Nanobody variants against an anti-sigma factor antagonist from Chloroflexota

Target sequence: MEITITTTGVIDQIIITGSIDALTAPQLINTINAHIHDGHPNVIADFSKVEFMSSAGLRAILASVKEARANGGDFRLAAPQPNVEKVLKMSGFHNIVKVFTNVDDALASFESQNNG

Starting nanobody, numbered sequentially along the chain: QVQLVESGGGLVQAGDSLRLSCAASGRTSDIFLMAWFRQAPGKEREFVAAIDWSDGDTYYADSVRGRFTISKDNAKNTVNLRMNSLKSEDTAIYYCAAIEITEDEETGEVFIELYWGQGTQVTVSS

Modelled complex:
């Protein structure tokens, strides 16, 4: 699993490549939490290159949402592949984490909050 | 199978508090989350709150955050929803849900099932 981070304004885009499972989820959680605690609580997780996600990945998503919101921001998902998107919908997790078809829509979602 | 029974609904006035309970019975070993959903007349069922069954972490819809509290009682296998500062917009049938997640040991494929209670009516009058 590879993690690449790009910052656009006040938003961190975290690009995840590969599989999120019990072996890889701790690294993902630690990376996201470090960025949130370093003052970057607005996170877009780019899932376009996530090929597989186990139940450990679902828990990592929930933990990241909780941490971002506790620090005044939000954790949002972009571009999940069909297999991951199905899991998010069937689990109801799309009610907890905001999911977008592409990164541009996820970025726009943070811009609308600046008007409120 | 999981069986869920809600209780605690009723008619209250705006600003009042109310507590819902959901008792879970049957096979509960695969429960990942317990949740509350609600459905107002003419609207789709919407998420209200969830609690992670293993570690107790909680999650809330924006419309109820700060007003509602979800909690669990492991000894009684129950989930509670304390609803404070109720508004007329909170009027709905409230459903308890259990979200089960299992994983195929060979393929890693995730299987998800939702179980629903029968619902309890909450009516908030102005």

All structures and outcomes here come from computational prediction, and none has been measured.

1. The first variant carries F32L in the nanobody's CDR1, where F32 rests against target R59 and F93. The calculation disfavors it, so the starting sequence remains the working design. Leucine reaches the same residues, but probably covers them less well than a broad aromatic ring does.

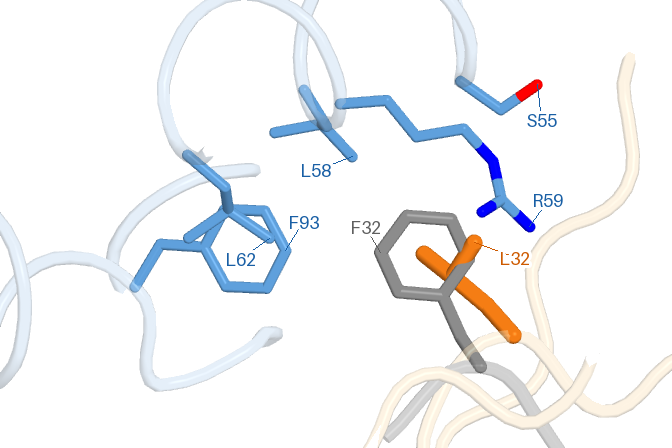
F32L, with the old side chain in gray, the new one in orange and target residues, including R59 and F93, in blue. Throughout, dashed lines are the polar contacts of just the one model drawn; the discussion ignores those that don't recur across predictions.

2. T107R changes a CDR3 threonine that only grazes target F52. The result is essentially neutral, and the mutation is not kept. Arginine finds no lasting partner, although binder V110 now meets target F52. Position 107 appears to lie at the margin of the interface.

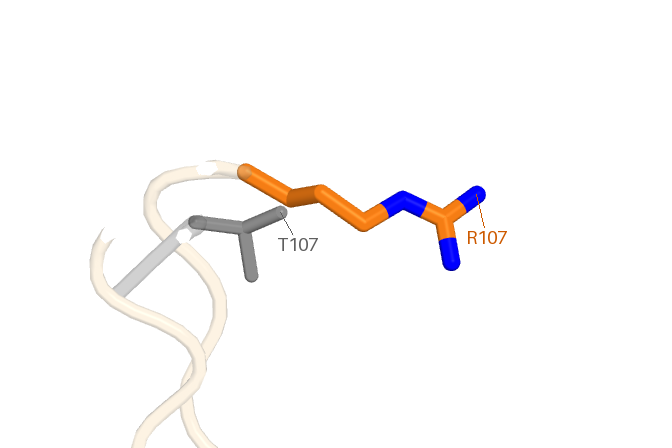
T107R, with no target residue near enough to be drawn.

3. E103D shortens an acidic CDR3 side chain that hydrogen-bonds to target S55. This variant is favored by the calculation and becomes the working design. Aspartate keeps a hydrogen bond to that serine, adds one to its backbone and sits snugly against it. The shorter side chain probably places the carboxylate better at the start of the target helix, where backbone NH groups are typically free to donate hydrogen bonds.

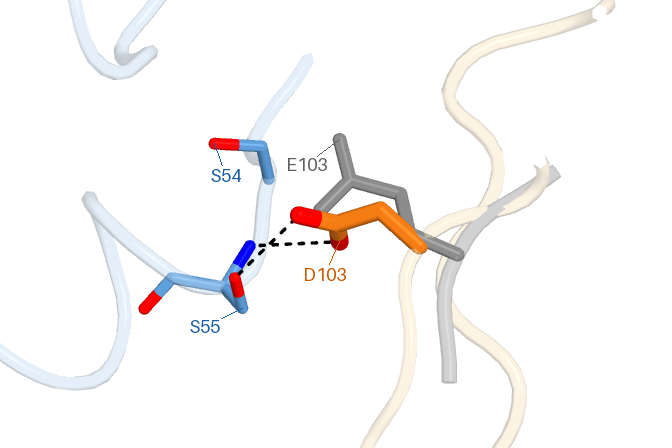
E103D beside target S54 and S55.

4. F32W+L33D alters neighboring CDR1 residues. In the working design F32 touches target R59, L62 and F93, and L33 also leans on target F93. The pair is strongly disfavored, and the model finds no reliable placement for the nanobody. A charge beside the target's phenylalanine or an oversized ring could be responsible, but the two effects cannot be separated.

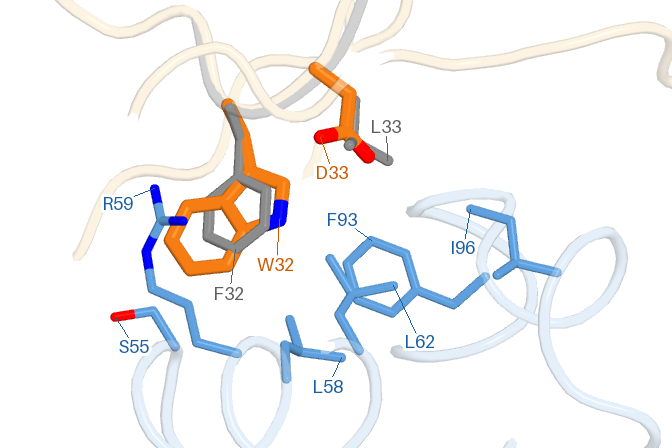
F32W+L33D laid onto the earlier design's pose, near target R59, L62 and F93.

5. Y59M replaces a CDR2 tyrosine that lies against target L62 and I96. The calculation disfavors it by a wide margin. Methionine keeps those partners and adds target V65 and K66, but binder L33 loses target F93 and binder F47 loses target N95. A flexible chain may seat the nanobody less well on this hydrophobic patch than a rigid ring.

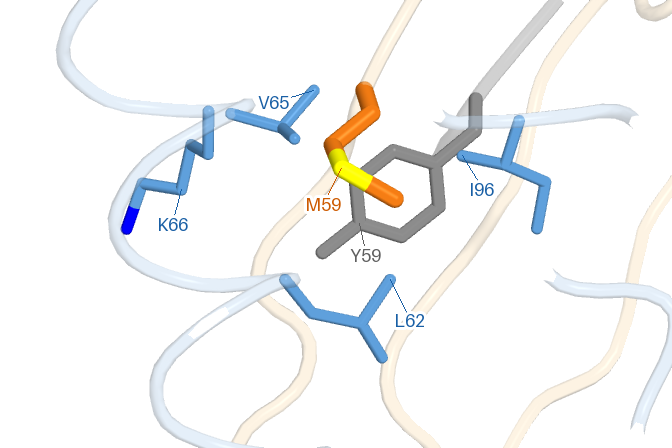
Y59M among target L62, V65, K66 and I96.

6. I112W enlarges a CDR3 residue nestled against target V87, M90 and S91. It is heavily disfavored. Tryptophan touches the same residues and binder I101 gains target S55, so the contacts alone do not explain the result. The indole may be too bulky to fit comfortably against this helix.

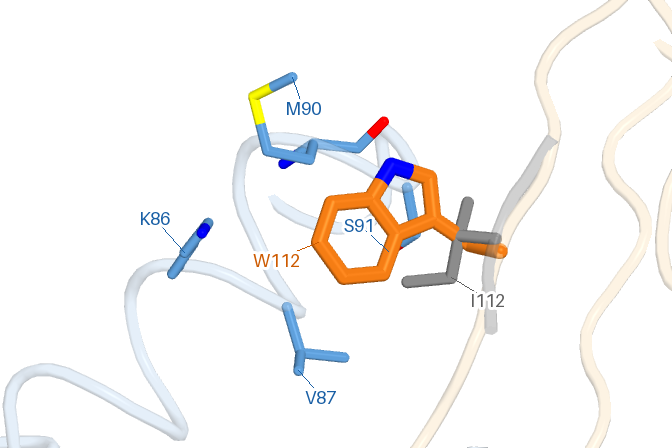
I112W against target K86, V87, M90 and S91.

7. V110F puts a ring where a CDR3 valine meets target S54 and V87. The calculation disfavors the change. Phenylalanine adds target M53, while binder I101 loses target L58 and F93, and binder D103 no longer packs closely with target S55. The larger residue seems to gain its contact by unsettling the rest of the loop.

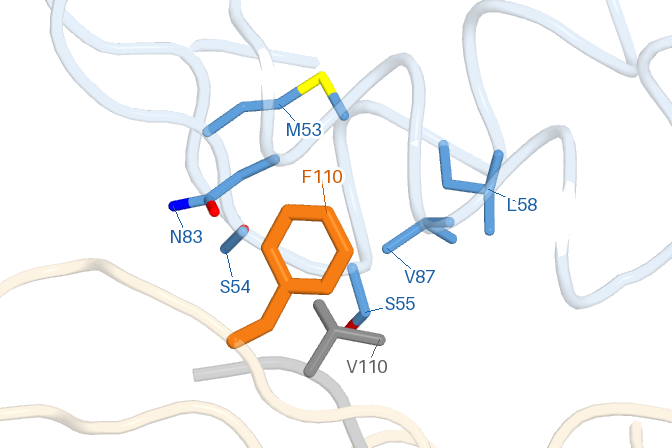
V110F near target M53, S54 and V87.

8. Y59K substitutes lysine for the tyrosine that covers target L62 and I96. This variant is strongly disfavored by the calculation. Its predicted pose is too uncertain to assign contacts, but a flexible, charged side chain is probably a poor match for a nonpolar patch bordered by the target's positive K66 and R69.

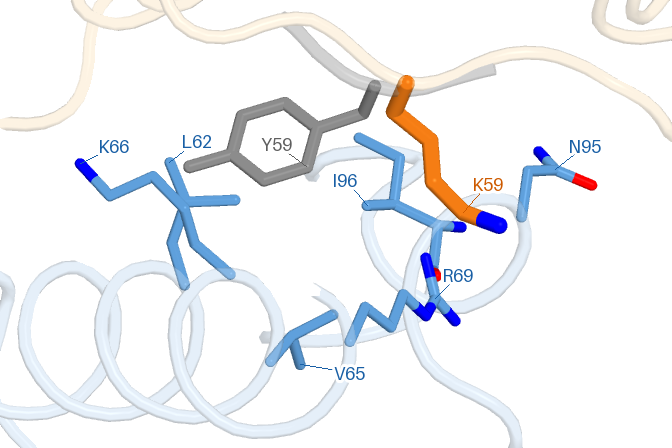
Y59K with target L62, K66, R69 and I96.

9. S54E+D103G changes two hydrogen-bonding residues: binder S54 in CDR2 bonds to target R59, and binder D103 to target S55. Together the mutations are sharply disfavored, and no dependable pose emerges. Loss of the aspartate's hydrogen bonds is a plausible cause, though the new glutamate may also contribute.

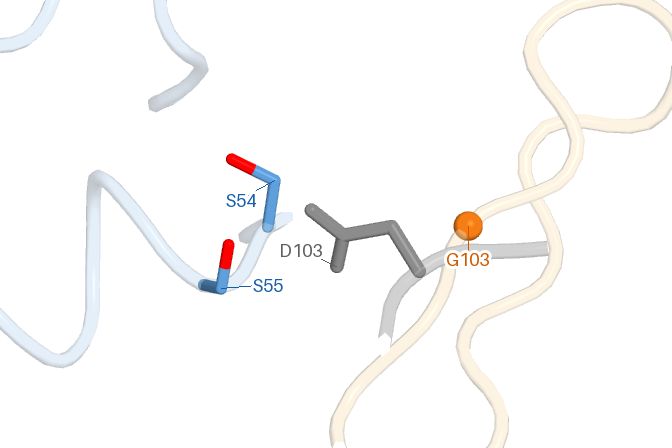
D103G beside target S54 and S55.

10. S54Y+Y59T replaces the CDR2 serine bonded to target R59 and the tyrosine lying on target L62 and I96. The calculation strongly disfavors the combination. Y54 only brushes target R59, T59 retains target I96 but not L62, and binder I101 trades target F93 for S55. Either the lost hydrogen bond or the missing ring could matter, and this variant alone cannot say which.

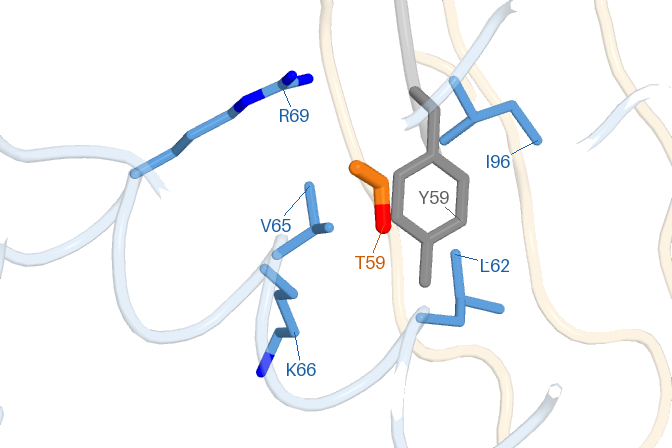
Y59T near target L62, V65 and I96.

11. F32S removes the CDR1 ring that spans target R59, L62 and F93. The variant is disfavored. Serine makes only glancing contact with target R59 and leaves the hydrophobic residues behind. Taken with F32L, this suggests that the site prefers phenylalanine's large, flat surface.

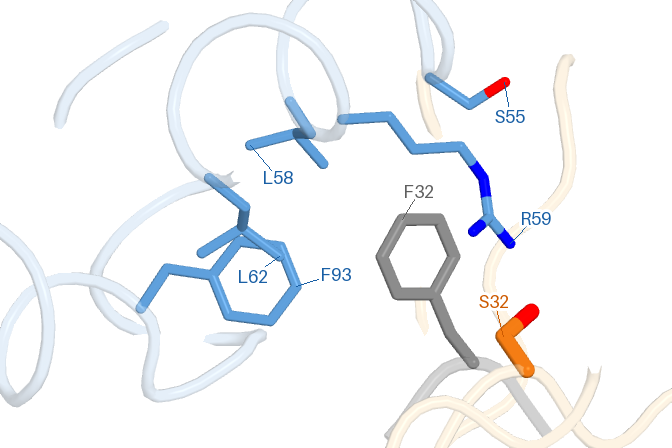
F32S facing target R59, L62 and F93.

12. D103L puts a nonpolar side chain in place of the aspartate bonded to target S55 and its backbone. The calculation disfavors it heavily and cannot place the nanobody with confidence. Leucine resembles aspartate in shape but its side chain cannot accept hydrogen bonds, which points to the carboxylate as the important feature.

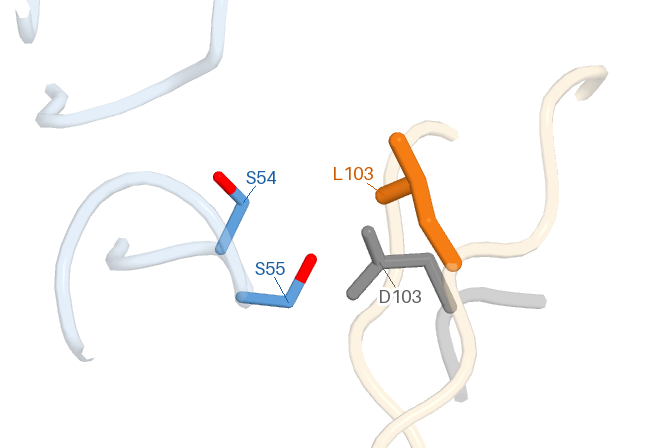
D103L next to target S54 and S55.

13. S54Y, now alone, replaces the binder serine that hydrogen-bonds to target R59. The calculation is about indifferent, and the working design keeps serine. Tyrosine scarcely reaches the arginine, while binder F32 gains target L58. The serine's hydrogen bond thus looks dispensable, making Y59T the likelier cause of the result in variant 10.

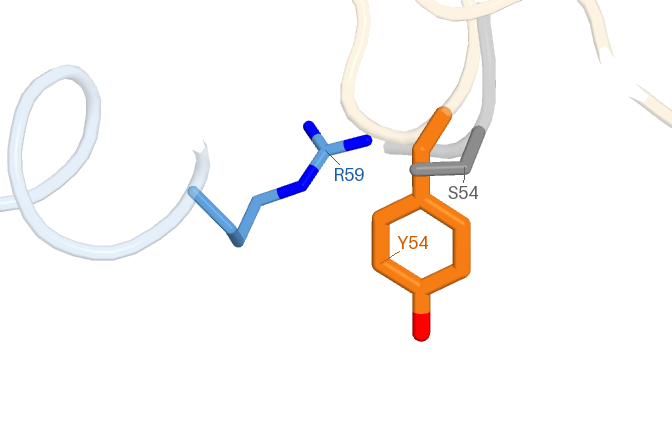
S54Y beside target R59.

14. D57G+I112V removes a CDR2 aspartate that forms a salt bridge with target K66 and trims the isoleucine touching target V87, M90 and S91. The pair is favored, and both mutations join E103D in the working design. G57 has little contact with target K66, and V112 keeps target M90 and S91. Elsewhere, binder F32 gains target L58, binder Y59 hydrogen-bonds to the backbone of target L62, and binder I101 loses target F93. Smaller side chains may let the nanobody settle differently, but neither mutation can be credited alone.

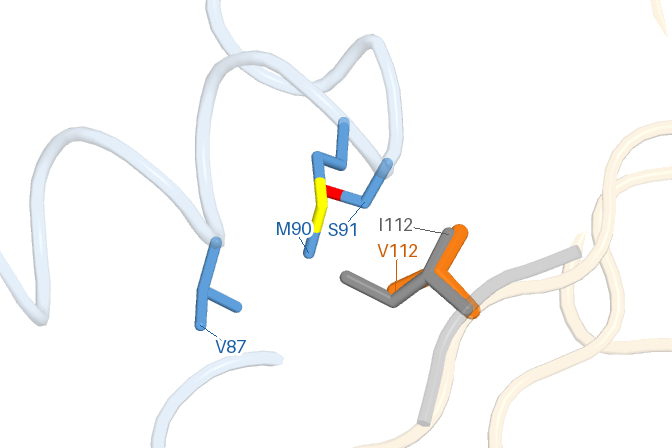
I112V with target V87, M90 and S91.

15. Y59W enlarges the tyrosine, which now touches target L62, V65 and I96 and bonds to the L62 backbone. This is disfavored by the calculation. Tryptophan loses the hydrogen bond, although it adds target K66 and binder R65 is no longer close to the like-charged target R69. The double ring may fit the patch too awkwardly to profit from those changes.

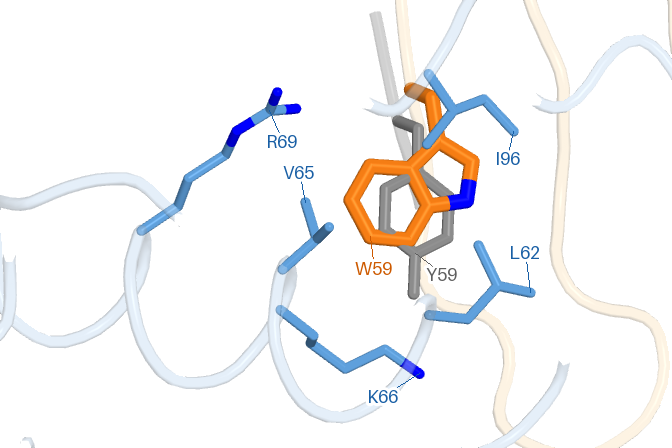
Y59W among target L62, V65, K66, R69 and I96.

16. Y59I sets a branched aliphatic residue where the tyrosine meets target L62, V65 and I96. The calculation disfavors it. Isoleucine keeps these partners and adds target K66 but lacks the backbone hydrogen bond, while binder D52 gains a salt bridge to that lysine. As with methionine, hydrophobic contact without a flat ring seems insufficient.

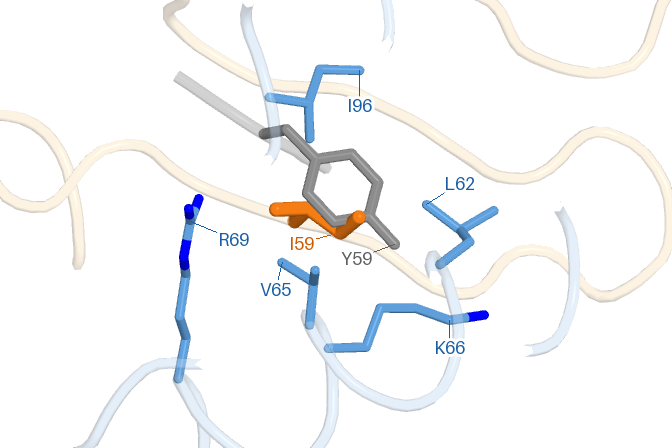
Y59I against target L62, V65, K66 and I96.

17. Y59F removes only the hydroxyl from the tyrosine that bonds to the backbone of target L62 and rests on target L62, V65 and I96. The calculation favors this variant, which becomes the working design. Phenylalanine keeps the packing and adds target K66, and binder D52 forms a salt bridge with that lysine. Y59I produces these contacts too, so the advantage probably lies in the fit of a six-membered aromatic ring, with no need for the hydrogen bond.

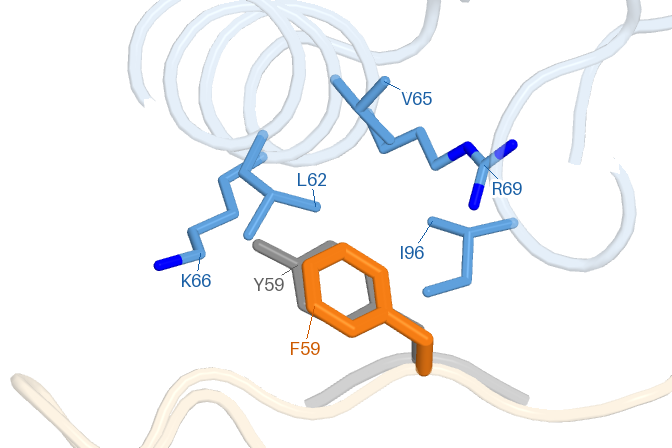
Y59F against target L62, V65, K66 and I96.

18. V112L lengthens the CDR3 valine that contacts target M90 and S91. It is disfavored, and valine stays. Leucine gains target V87 but gives up M90, and in CDR2 both D52 and S54 lose their polar links to target R59. Its different length and branching may shift the nanobody enough to disturb the other side of the interface.

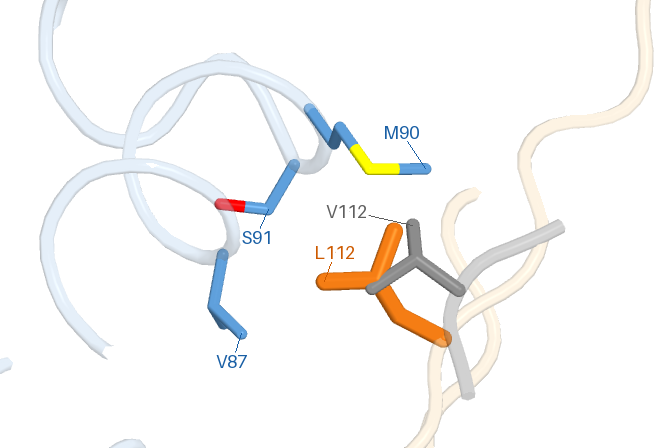
V112L near target V87, M90 and S91.

The best design overall is variant 17, carrying D57G+Y59F+E103D+I112V. The calculation strongly favors it over the starting nanobody and predicts its interface with confidence.

Final sequence: QVQLVESGGGLVQAGDSLRLSCAASGRTSDIFLMAWFRQAPGKEREFVAAIDWSDGGTFYADSVRGRFTISKDNAKNTVNLRMNSLKSEDTAIYYCAAIEITDDEETGEVFVELYWGQGTQVTVSS

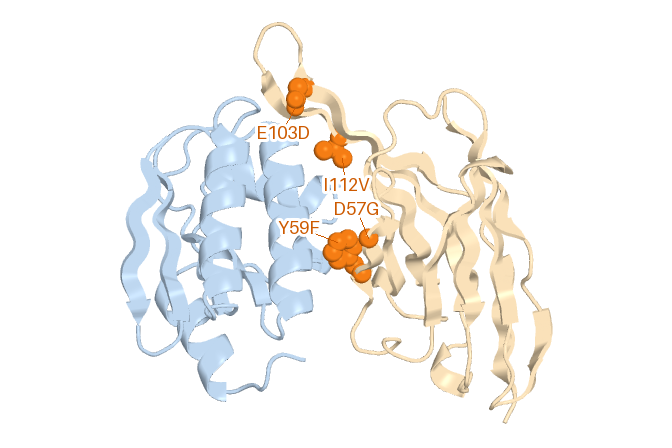
The final complex, with the target in pale blue, the nanobody in pale orange and the side chains changed by D57G+Y59F+E103D+I112V as orange spheres.

The predictions favor a binder that covers this target's hydrophobic helical surface with two phenyl rings: F32 on target L58, R59, L62 and F93, and F59 on target L62, V65, K66 and I96. Binder L33 and I101 add nonpolar contact with target F93 and L58, respectively. Position 103 does best with aspartate, hydrogen-bonded to target S55 and its backbone. Compact valines suit position 110, against target S54 and V87, and position 112, against target M90 and S91, although the benefit of I112V is not separated from that of D57G.

In the final model, binder D52 pairs with target R59 and K66, and binder D55 with target K66, but neither aspartate is tested by mutation. Binder positions 54 and 107 tolerate tyrosine and arginine, respectively, without gain. The predictions argue against smaller residues at binder position 32, nonaromatic residues or tryptophan at 59, loss of the carboxylate at 103, and extra bulk at 110 or 112, even when a replacement touches more of the target.